Client: The target is an ABM domain-containing protein from Gammaproteobacteria.

Target sequence: MSYQLLVEFNVKPEKLADFVEIMQGAKSAIAGAAGCNGVQVLVSEDQPNKIVLSEHWATKEQHEDYAEAMRASGAMDKMAEFLQELPVSETFLIR

Starting nanobody sequence: DVQLQASGGGSVQAGGSLRLSCVASQNISRMLAAGWYRQVPGSQRERVALIFRTSASYAGSVEGRFTISRDNAKNSIYLQMNNLKPEDSAVYYCRASYDRNYWGQGTQVTVSS

Predicted structure:
């Protein structure tokens, strides 16, 4: 069964525009990764500093491989500068 | 579930150092991020430091004195606290982001003048 991952970011207000641009780049990279069946960048209507990256993966293993490659590349190194809190993630089964 | 066990607190004179450790029950190589927070009685927990893989950010009151780090081989997140001041006295908590955020138990830090 396919695997949906939601990662919620709580972004510093003064960094929001820059973060959205980073997420558009992340969306493009994730969309090209092996096993990705879809990806979206979502903005909360009620809380504009809340950004959700929604990822659809064919398998959990393929997502884990991608995540490890991103960590190894150093792409996530500056993320802390944009965030007010730790990101929150949750996995879902699609019914 | 992920369990986080924080340790390394204690009493120290101002100007001293302590190293806090947070051991995770699951492999931290799969962790998105971690942080250290602190709380004094009557206040909300405040963010002290956040770490992703190699980048970190700090509360202004501790920048230059505290260092957050991680050691994947030991499944541990650390907070090195140097040049401690009485206002650093608090209960310190680690927090880690995996499938959701988890809190460790607190460890008390007391800095005497």
């Amino acid at each position: 069964m396919s695997y949906q991952l939601l990662v919620e970011f709580n972004v510093k207000p003064e960094k929001l525009a820059d973060f959205v641009e980073i997420m558009q780049g992340a969306k493009s990279a994730i969309a090209g990764a092996a096993g990705c069946n879809g990806v979206q960048v979502l903005v909360s209507e009620d809380q504009p500093n809340k950004i959700v990256l929604s990822e659809h993966w064919a398998t959990k293993e393929q997502h884990e491989d991608y995540a490890e490659a991103m960590r190894a590349s150093g792409a996530m190194d500056k993320m802390a500068e944009f965030l007010q809190e730790l990101p929150v993630s949750e996995t879902f089964l699609i019914r | 579930d992920v369990q986080l066990q924080a340790s390394g607190g204690g009493s120290v004179q101002a100007g001293g150092s302590l190293r806090l450790s947070c051991v995770a029950s699951q492999n931290i190589s799969r962790m998105l991020a971690a942080g250290w927070y602190r709380q004094v009685p009557g206040s909300q927990r405040e963010r002290v430091a956040l770490i992703f893989r190699t980048s970190a950010s700090y509360a202004g009151s501790v920048e230059g004195r505290f260092t957050i780090s991680r050691d994947n081989a030991k499944n541990s997140i650390y907070l090195q606290m140097n040049n401690l001041k009485p206002e650093d006295s608090a209960v310190y908590y680690c927090r880690a982001s995996y499938d959701r955020n988890y809190w460790g138990q607190g460890t008390q830090v007391t800095v005497s003048s």

Consultant: However plausible they seem, the structures and binding effects discussed here are computed, not measured.

Client: With each chain numbered sequentially, the first step puts proline in place of Leu32, in the binder's CDR1. What happens?

Consultant: Predicted affinity falls, so the starting design remains the incumbent, the best so far. Leu32 rests against the target's Pro87, whereas the proline variant has no reliable bound structure. Proline restricts the backbone and reaches less far, either of which may unsettle this loop.

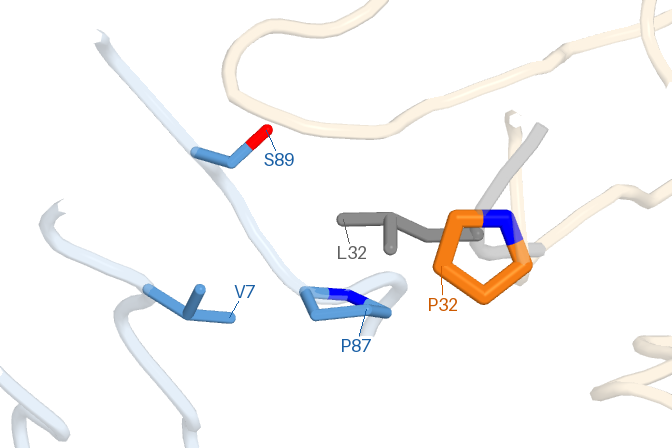
Proline (orange) in place of Leu32 (gray), overlaid on the earlier pose, with target Val7, Pro87 and Ser89 in blue. Dashes in these pictures mark polar contacts in a single prediction; the description keeps to bonds found in a majority of the models.

Client: What about methionine in place of Ala33, next door?

Consultant: It ranks lower. Alanine's methyl group fits against target Leu86 and Pro87, and with methionine the binder cannot be placed confidently. The space may be too tight for a long side chain.

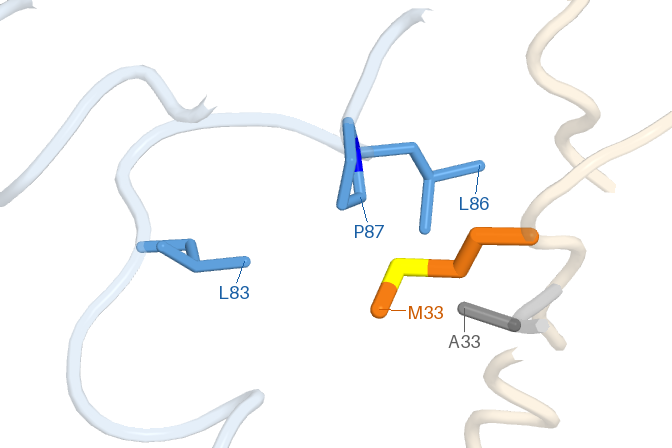
Methionine in place of Ala33, with target Leu83, Leu86 and Pro87.

Client: And aspartate in place of Ala33?

Consultant: Predicted affinity decreases, again without a dependable pose. Aspartate would bring a charge against the nonpolar Leu86 and Pro87 of the target. Together, the two edits suggest that this position suits something small and uncharged.

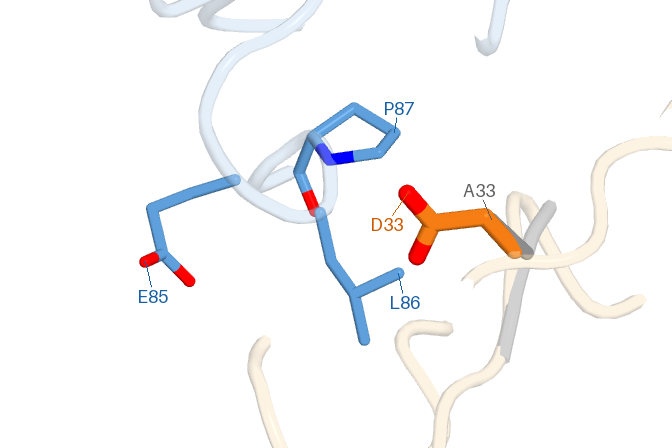
Aspartate in place of Ala33, overlaid on the earlier pose, with target Glu85, Leu86 and Pro87.

Client: In CDR2, how does phenylalanine in place of Ser57 fare?

Consultant: The variant ranks lower. Serine lies against target Ala80, and a bulky ring might crowd that helix, though the new complex is too uncertain to show it.

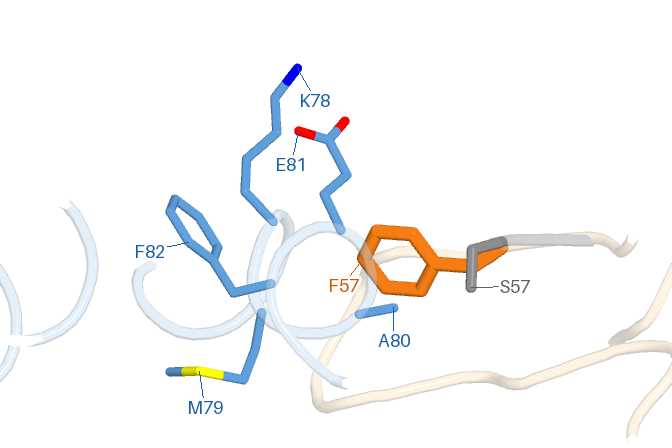
Phenylalanine in place of Ser57, overlaid on the earlier pose, with target Lys78 through Phe82.

Client: What does serine in place of Asn101 do in CDR3?

Consultant: Predicted affinity is about the same, and the incumbent stays. Asparagine touches target Val88, while serine finds no steady partner. Elsewhere, binder Arg53 shifts its packing from target Ala72 to Asp77, and CDR1 loses some contact. The Val88 contact appears dispensable here.

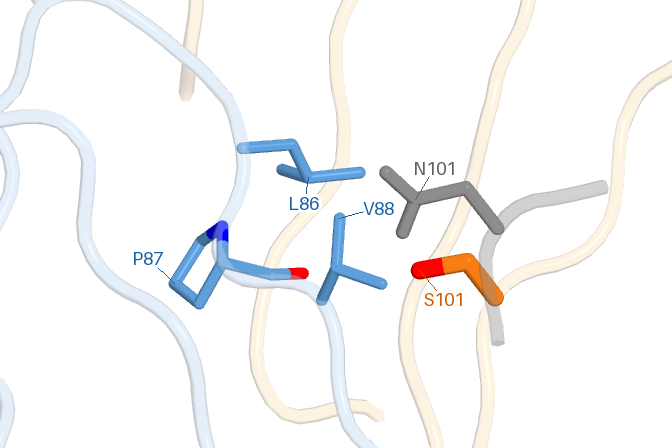
Serine in place of Asn101, with target Leu86, Pro87 and Val88.

Client: Next is glycine in place of Thr54, in CDR2.

Consultant: That lowers the ranking. Threonine hydrogen-bonds to target Asp77, and the glycine variant yields no trustworthy pose. Losing the hydroxyl, loosening the loop, or both could be responsible.

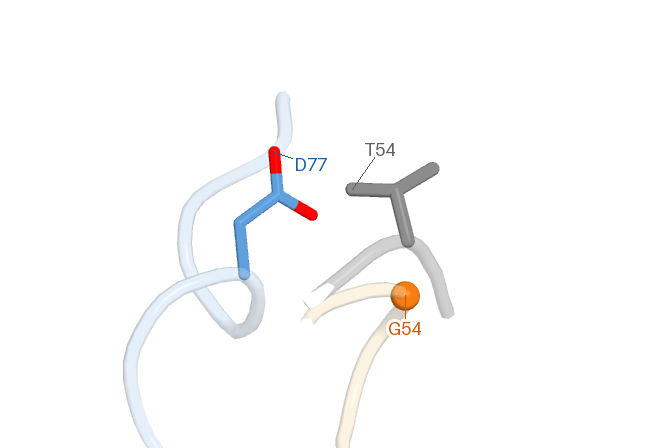
Glycine in place of Thr54, overlaid on the earlier pose, with target Asp77.

Client: How about tyrosine in place of Ala34, in CDR1?

Consultant: Predicted affinity falls. Alanine only grazes target Leu86, yet with tyrosine the binding arrangement becomes uncertain. There is little contact to lose, so the likelier problem is finding room for the ring.

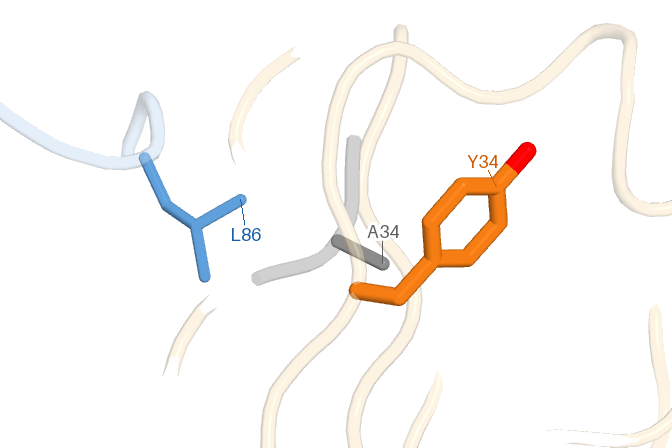
Tyrosine in place of Ala34, with target Leu86.

Client: And phenylalanine in place of Ser55, in CDR2?

Consultant: This ranks lower too. Serine sits against target Asp77, shares a backbone-to-backbone hydrogen bond with it, and also bonds to the backbone of Asp77 and Lys78. No convincing pose emerges with phenylalanine, whose ring cannot form such bonds and may suit this polar spot poorly.

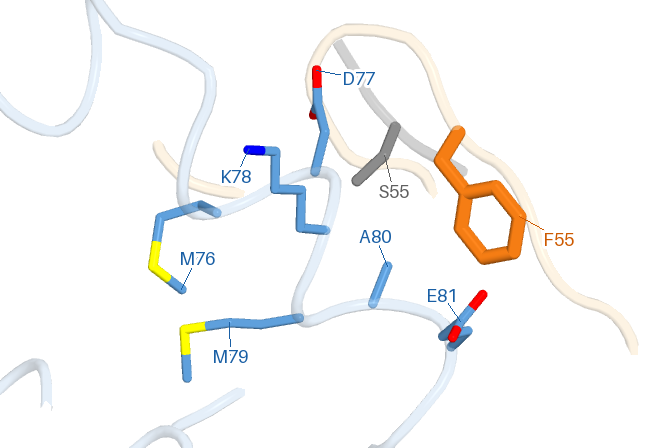
Phenylalanine in place of Ser55, with target Met76 through Glu81.

Client: What comes of glutamate in place of Ala96, in CDR3?

Consultant: The ranking hardly moves, so the edit is not kept. Both residues merely brush target Leu86. Binder Tyr37 and Ser97 gain packing while Ser29, Arg53 and Ser55 lose contacts. The position is probably too marginal to the interface for the charge to matter much.

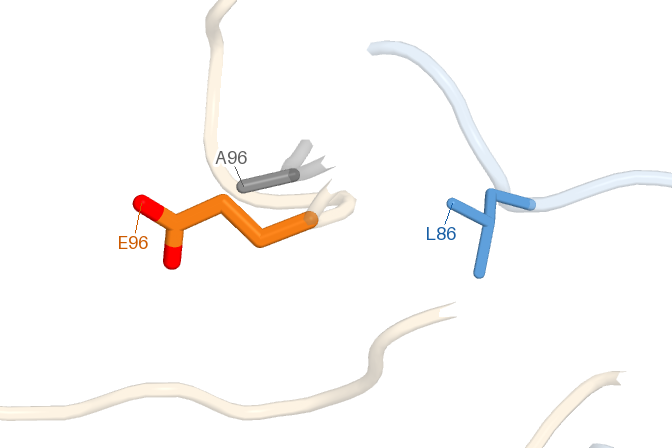
Glutamate in place of Ala96, with target Leu86.

Client: The next step has methionine in place of Phe52, in CDR2.

Consultant: Predicted affinity rises, making this the new incumbent. Phenylalanine contacts target Met76, Met79, Ala80, Leu83 and Pro87. Methionine gives up Leu83 and Pro87, keeps the rest and adds Asp77, so its flexible chain may follow the helix better than a rigid ring. Nearby, binder Leu50 reaches target Ala80 and the backbone of binder Arg53 bonds to target Asp77, although Ser55 loses bonds to the target's backbone.

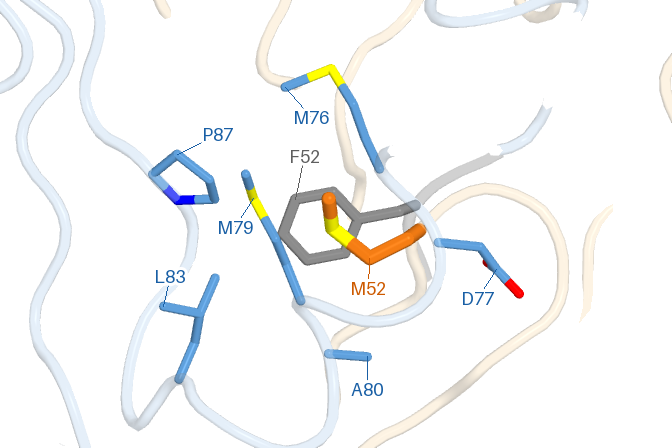
Methionine in place of Phe52, with target Met76, Asp77, Met79, Ala80, Leu83 and Pro87.

Client: With Met52 carried forward, what about glutamine in place of Ser29 in CDR1, plus isoleucine in place of Ser97 in CDR3?

Consultant: Predicted affinity falls sharply. In the incumbent, the backbone of Ser29 bonds to target Arg71, and Ser97 bonds to the backbone of target Pro87. The variant has no reliable pose. Isoleucine branches close to the backbone and might fit awkwardly, but neither edit can be blamed separately.

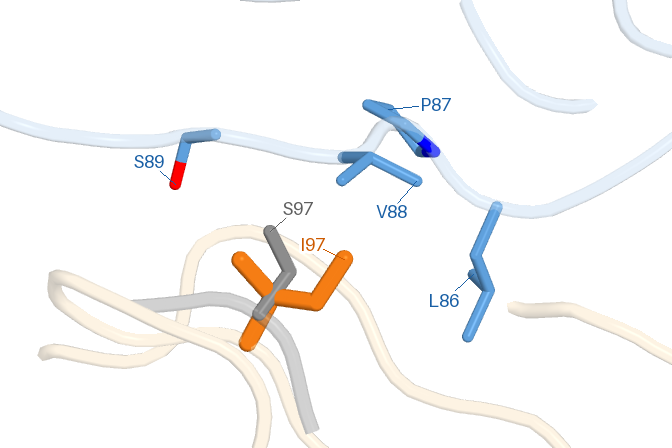
Isoleucine in place of Ser97, with target Leu86 through Ser89.

Client: What follows from proline in place of Tyr98, in CDR3?

Consultant: It ranks about level, and the incumbent holds. Either residue scarcely meets target Ser89, suggesting that the ring contributes little. Binder Ser57 gains a hydrogen bond, while Ser29, Leu50 and Asn101 lose contacts.

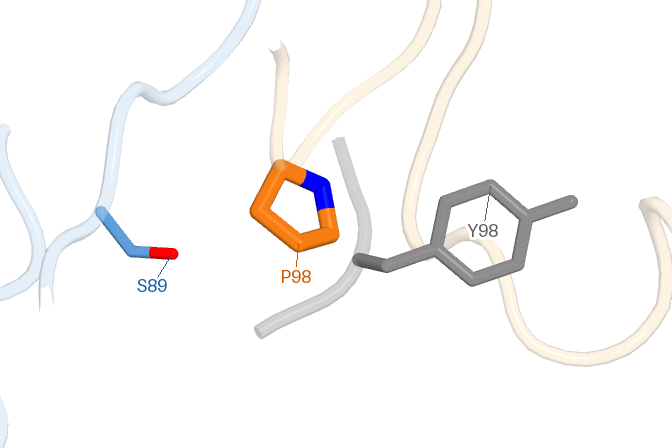
Proline in place of Tyr98, with target Ser89.

Client: And histidine in place of Ser55 together with leucine in place of Ser97?

Consultant: Predicted affinity increases, and both edits join the incumbent. His55 keeps serine's hydrogen bonds and packing with target Asp77 and extends to Lys78. Unlike phenylalanine, it offers a ring that can hydrogen-bond. Leu97 trades a bond to the backbone of target Pro87 for nonpolar contact with that residue. Elsewhere, the backbone of binder Asp99 gains a bond to target Ser89, while binder Leu32 leaves Pro87. Either edit, or both, could explain the gain.

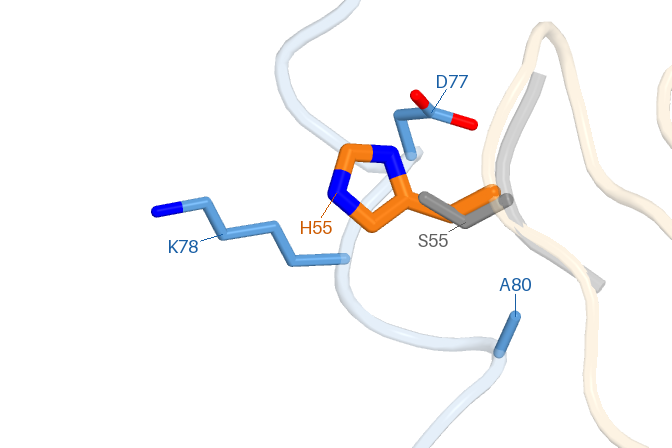
Histidine in place of Ser55, with target Asp77, Lys78 and Ala80.

Client: How does phenylalanine in place of Leu50, in CDR2, compare?

Consultant: It ranks lower. The ring retains leucine's contacts with target Ala80, Glu85 and Leu86 and adds Leu83. However, binder Tyr37 loses its bond to the backbone of target Leu86, and binder His55 exchanges its side-chain bond to Asp77 and its Lys78 contact for packing on Ala80 and Glu81. The extra bulk seems to disturb its neighbours.

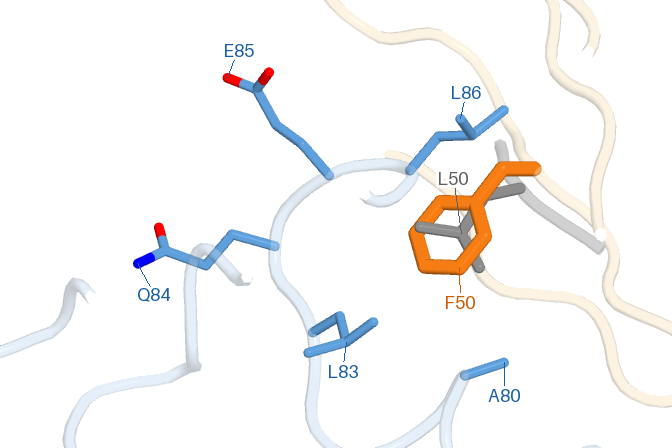
Phenylalanine in place of Leu50, with target Ala80 and Leu83 through Leu86.

Client: Back in CDR1, what about tryptophan in place of Leu32?

Consultant: This design ranks higher and becomes the incumbent. By now leucine touches only target Met76, whereas tryptophan spans Ala67, Met70, Arg71 and Met76. Its broad ring plausibly covers a largely nonpolar helical patch that leucine only partly reaches. No other contacts change, which supports a local explanation.

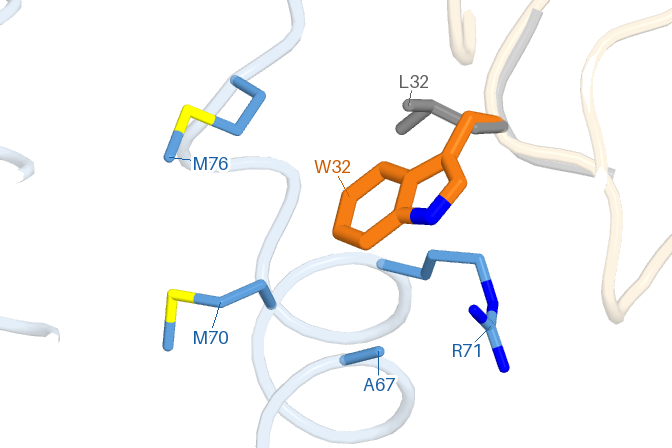
Tryptophan in place of Leu32, with target Ala67, Met70, Arg71 and Met76.

Client: Then comes alanine in place of Arg30 in CDR1, with isoleucine in place of Ala56 in CDR2.

Consultant: The pair ranks far lower. Arg30 only skims target Arg71, as Ala56 does target Ala80, yet the variant cannot be positioned with confidence. Such light contacts do not explain so large a drop, and the effects of the two edits cannot be separated.

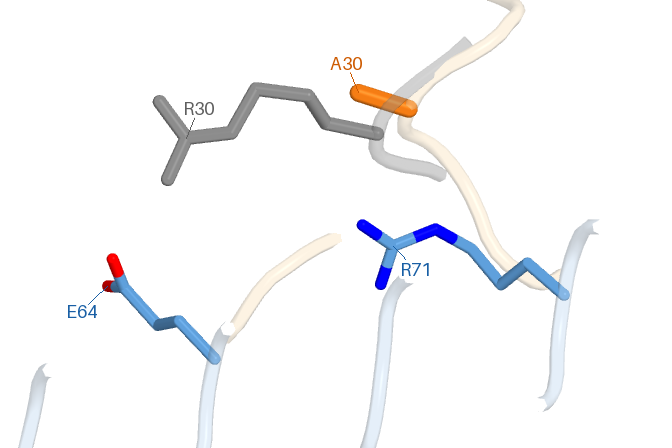
Alanine in place of Arg30, with target Glu64 and Arg71.

Client: What is the effect of glycine in place of Asp99, in CDR3?

Consultant: Predicted affinity decreases. The backbone hydrogen bond to target Ser89 survives, but binder Trp32 loses touch with target Met70. Glycine may make the loop more mobile, an indirect cost that the contacts cannot confirm.

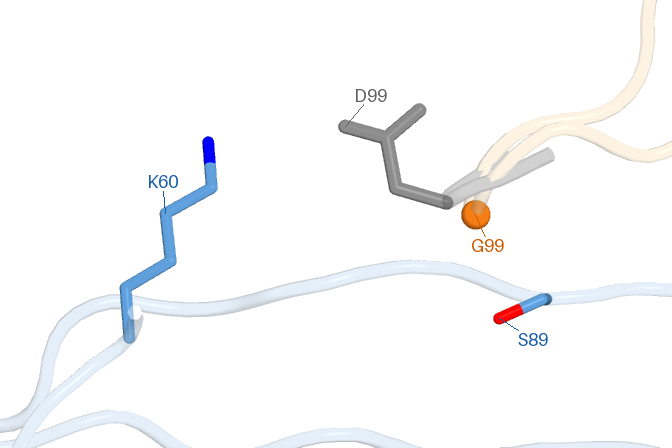
Glycine in place of Asp99, with target Lys60 and Ser89.

Client: What about serine in place of Arg30, combined with glycine in place of His55?

Consultant: The combination ranks lower. Position 30 remains at the fringe of target Arg71. Gly55 keeps the backbone bond to target Asp77 but loses histidine's side-chain bond and its packing against Asp77 and Lys78. New contacts from binder Arg47 and Ser57 apparently do not compensate. Losing histidine is a plausible cause, though this step does not isolate it.

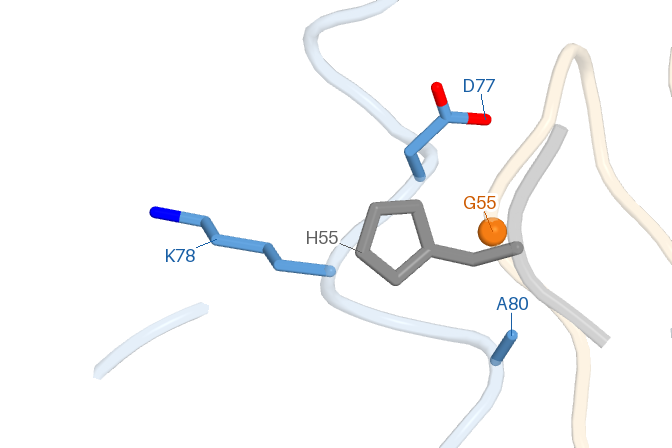
Glycine in place of His55, with target Asp77, Lys78 and Ala80.

Client: And glutamine in place of Ala34, in CDR1?

Consultant: Predicted affinity falls. Glutamine, like alanine, hardly reaches target Leu86. Binder Arg30 gains a salt bridge with target Glu68, but Met52 loses target Met76, and Arg53 and Thr54 lose their backbone bonds to target Asp77. Taken with the tyrosine result, this suggests that bulk here disturbs how the binder sits.

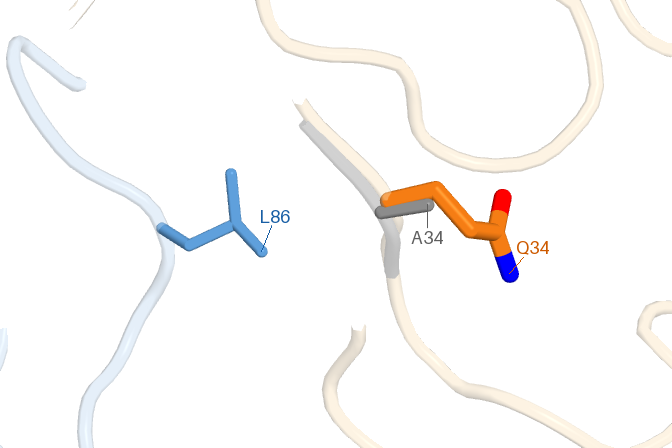
Glutamine in place of Ala34, with target Leu86.

Client: Which design comes out best overall?

Consultant: The one with tryptophan in place of Leu32, methionine in place of Phe52, histidine in place of Ser55 and leucine in place of Ser97. It ranks far higher than the start, and its interface is predicted with confidence.

Final sequence: DVQLQASGGGSVQAGGSLRLSCVASQNISRMWAAGWYRQVPGSQRERVALIMRTHASYAGSVEGRFTISRDNAKNSIYLQMNNLKPEDSAVYYCRALYDRNYWGQGTQVTVSS

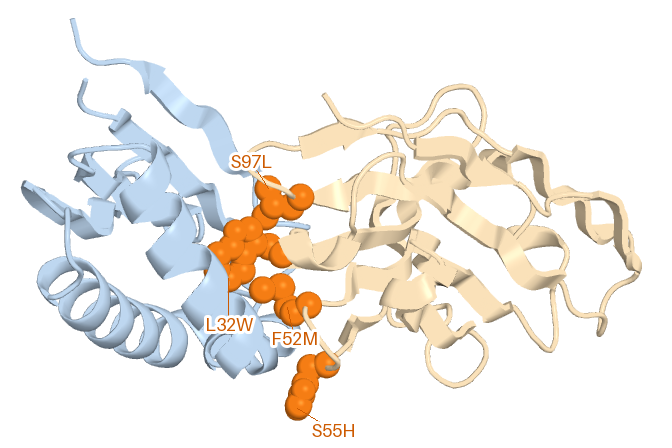
The final complex, with the target pale blue, the binder pale orange and side chains that differ from the start as orange spheres.

Client: So what does this target want from a binder?

Consultant: On the target's helices, the predictions favor a broad aromatic at binder position 32, covering Ala67, Met70, Arg71 and Met76, and a flexible nonpolar chain at 52, against Met76, Met79 and Ala80. Target Asp77 is the polar anchor, taking hydrogen bonds from the binder's backbone at 53 to 55 and from the side chains of Thr54 and His55.

Along target Glu85 to Ser89, they favor a small Ala33 and a moderately sized Leu50, with hydrogen bonds from framework Tyr37 and the backbone of Asp99. Leucine at 97 packs against target Pro87, though its benefit is seen only together with His55.

They disfavor larger residues at binder positions 33 and 34, phenylalanine at 50, 55 or 57, proline at 32, and glycine at 54 or 99. An added contact seems to help little when it costs the hydrogen bonds around target Asp77.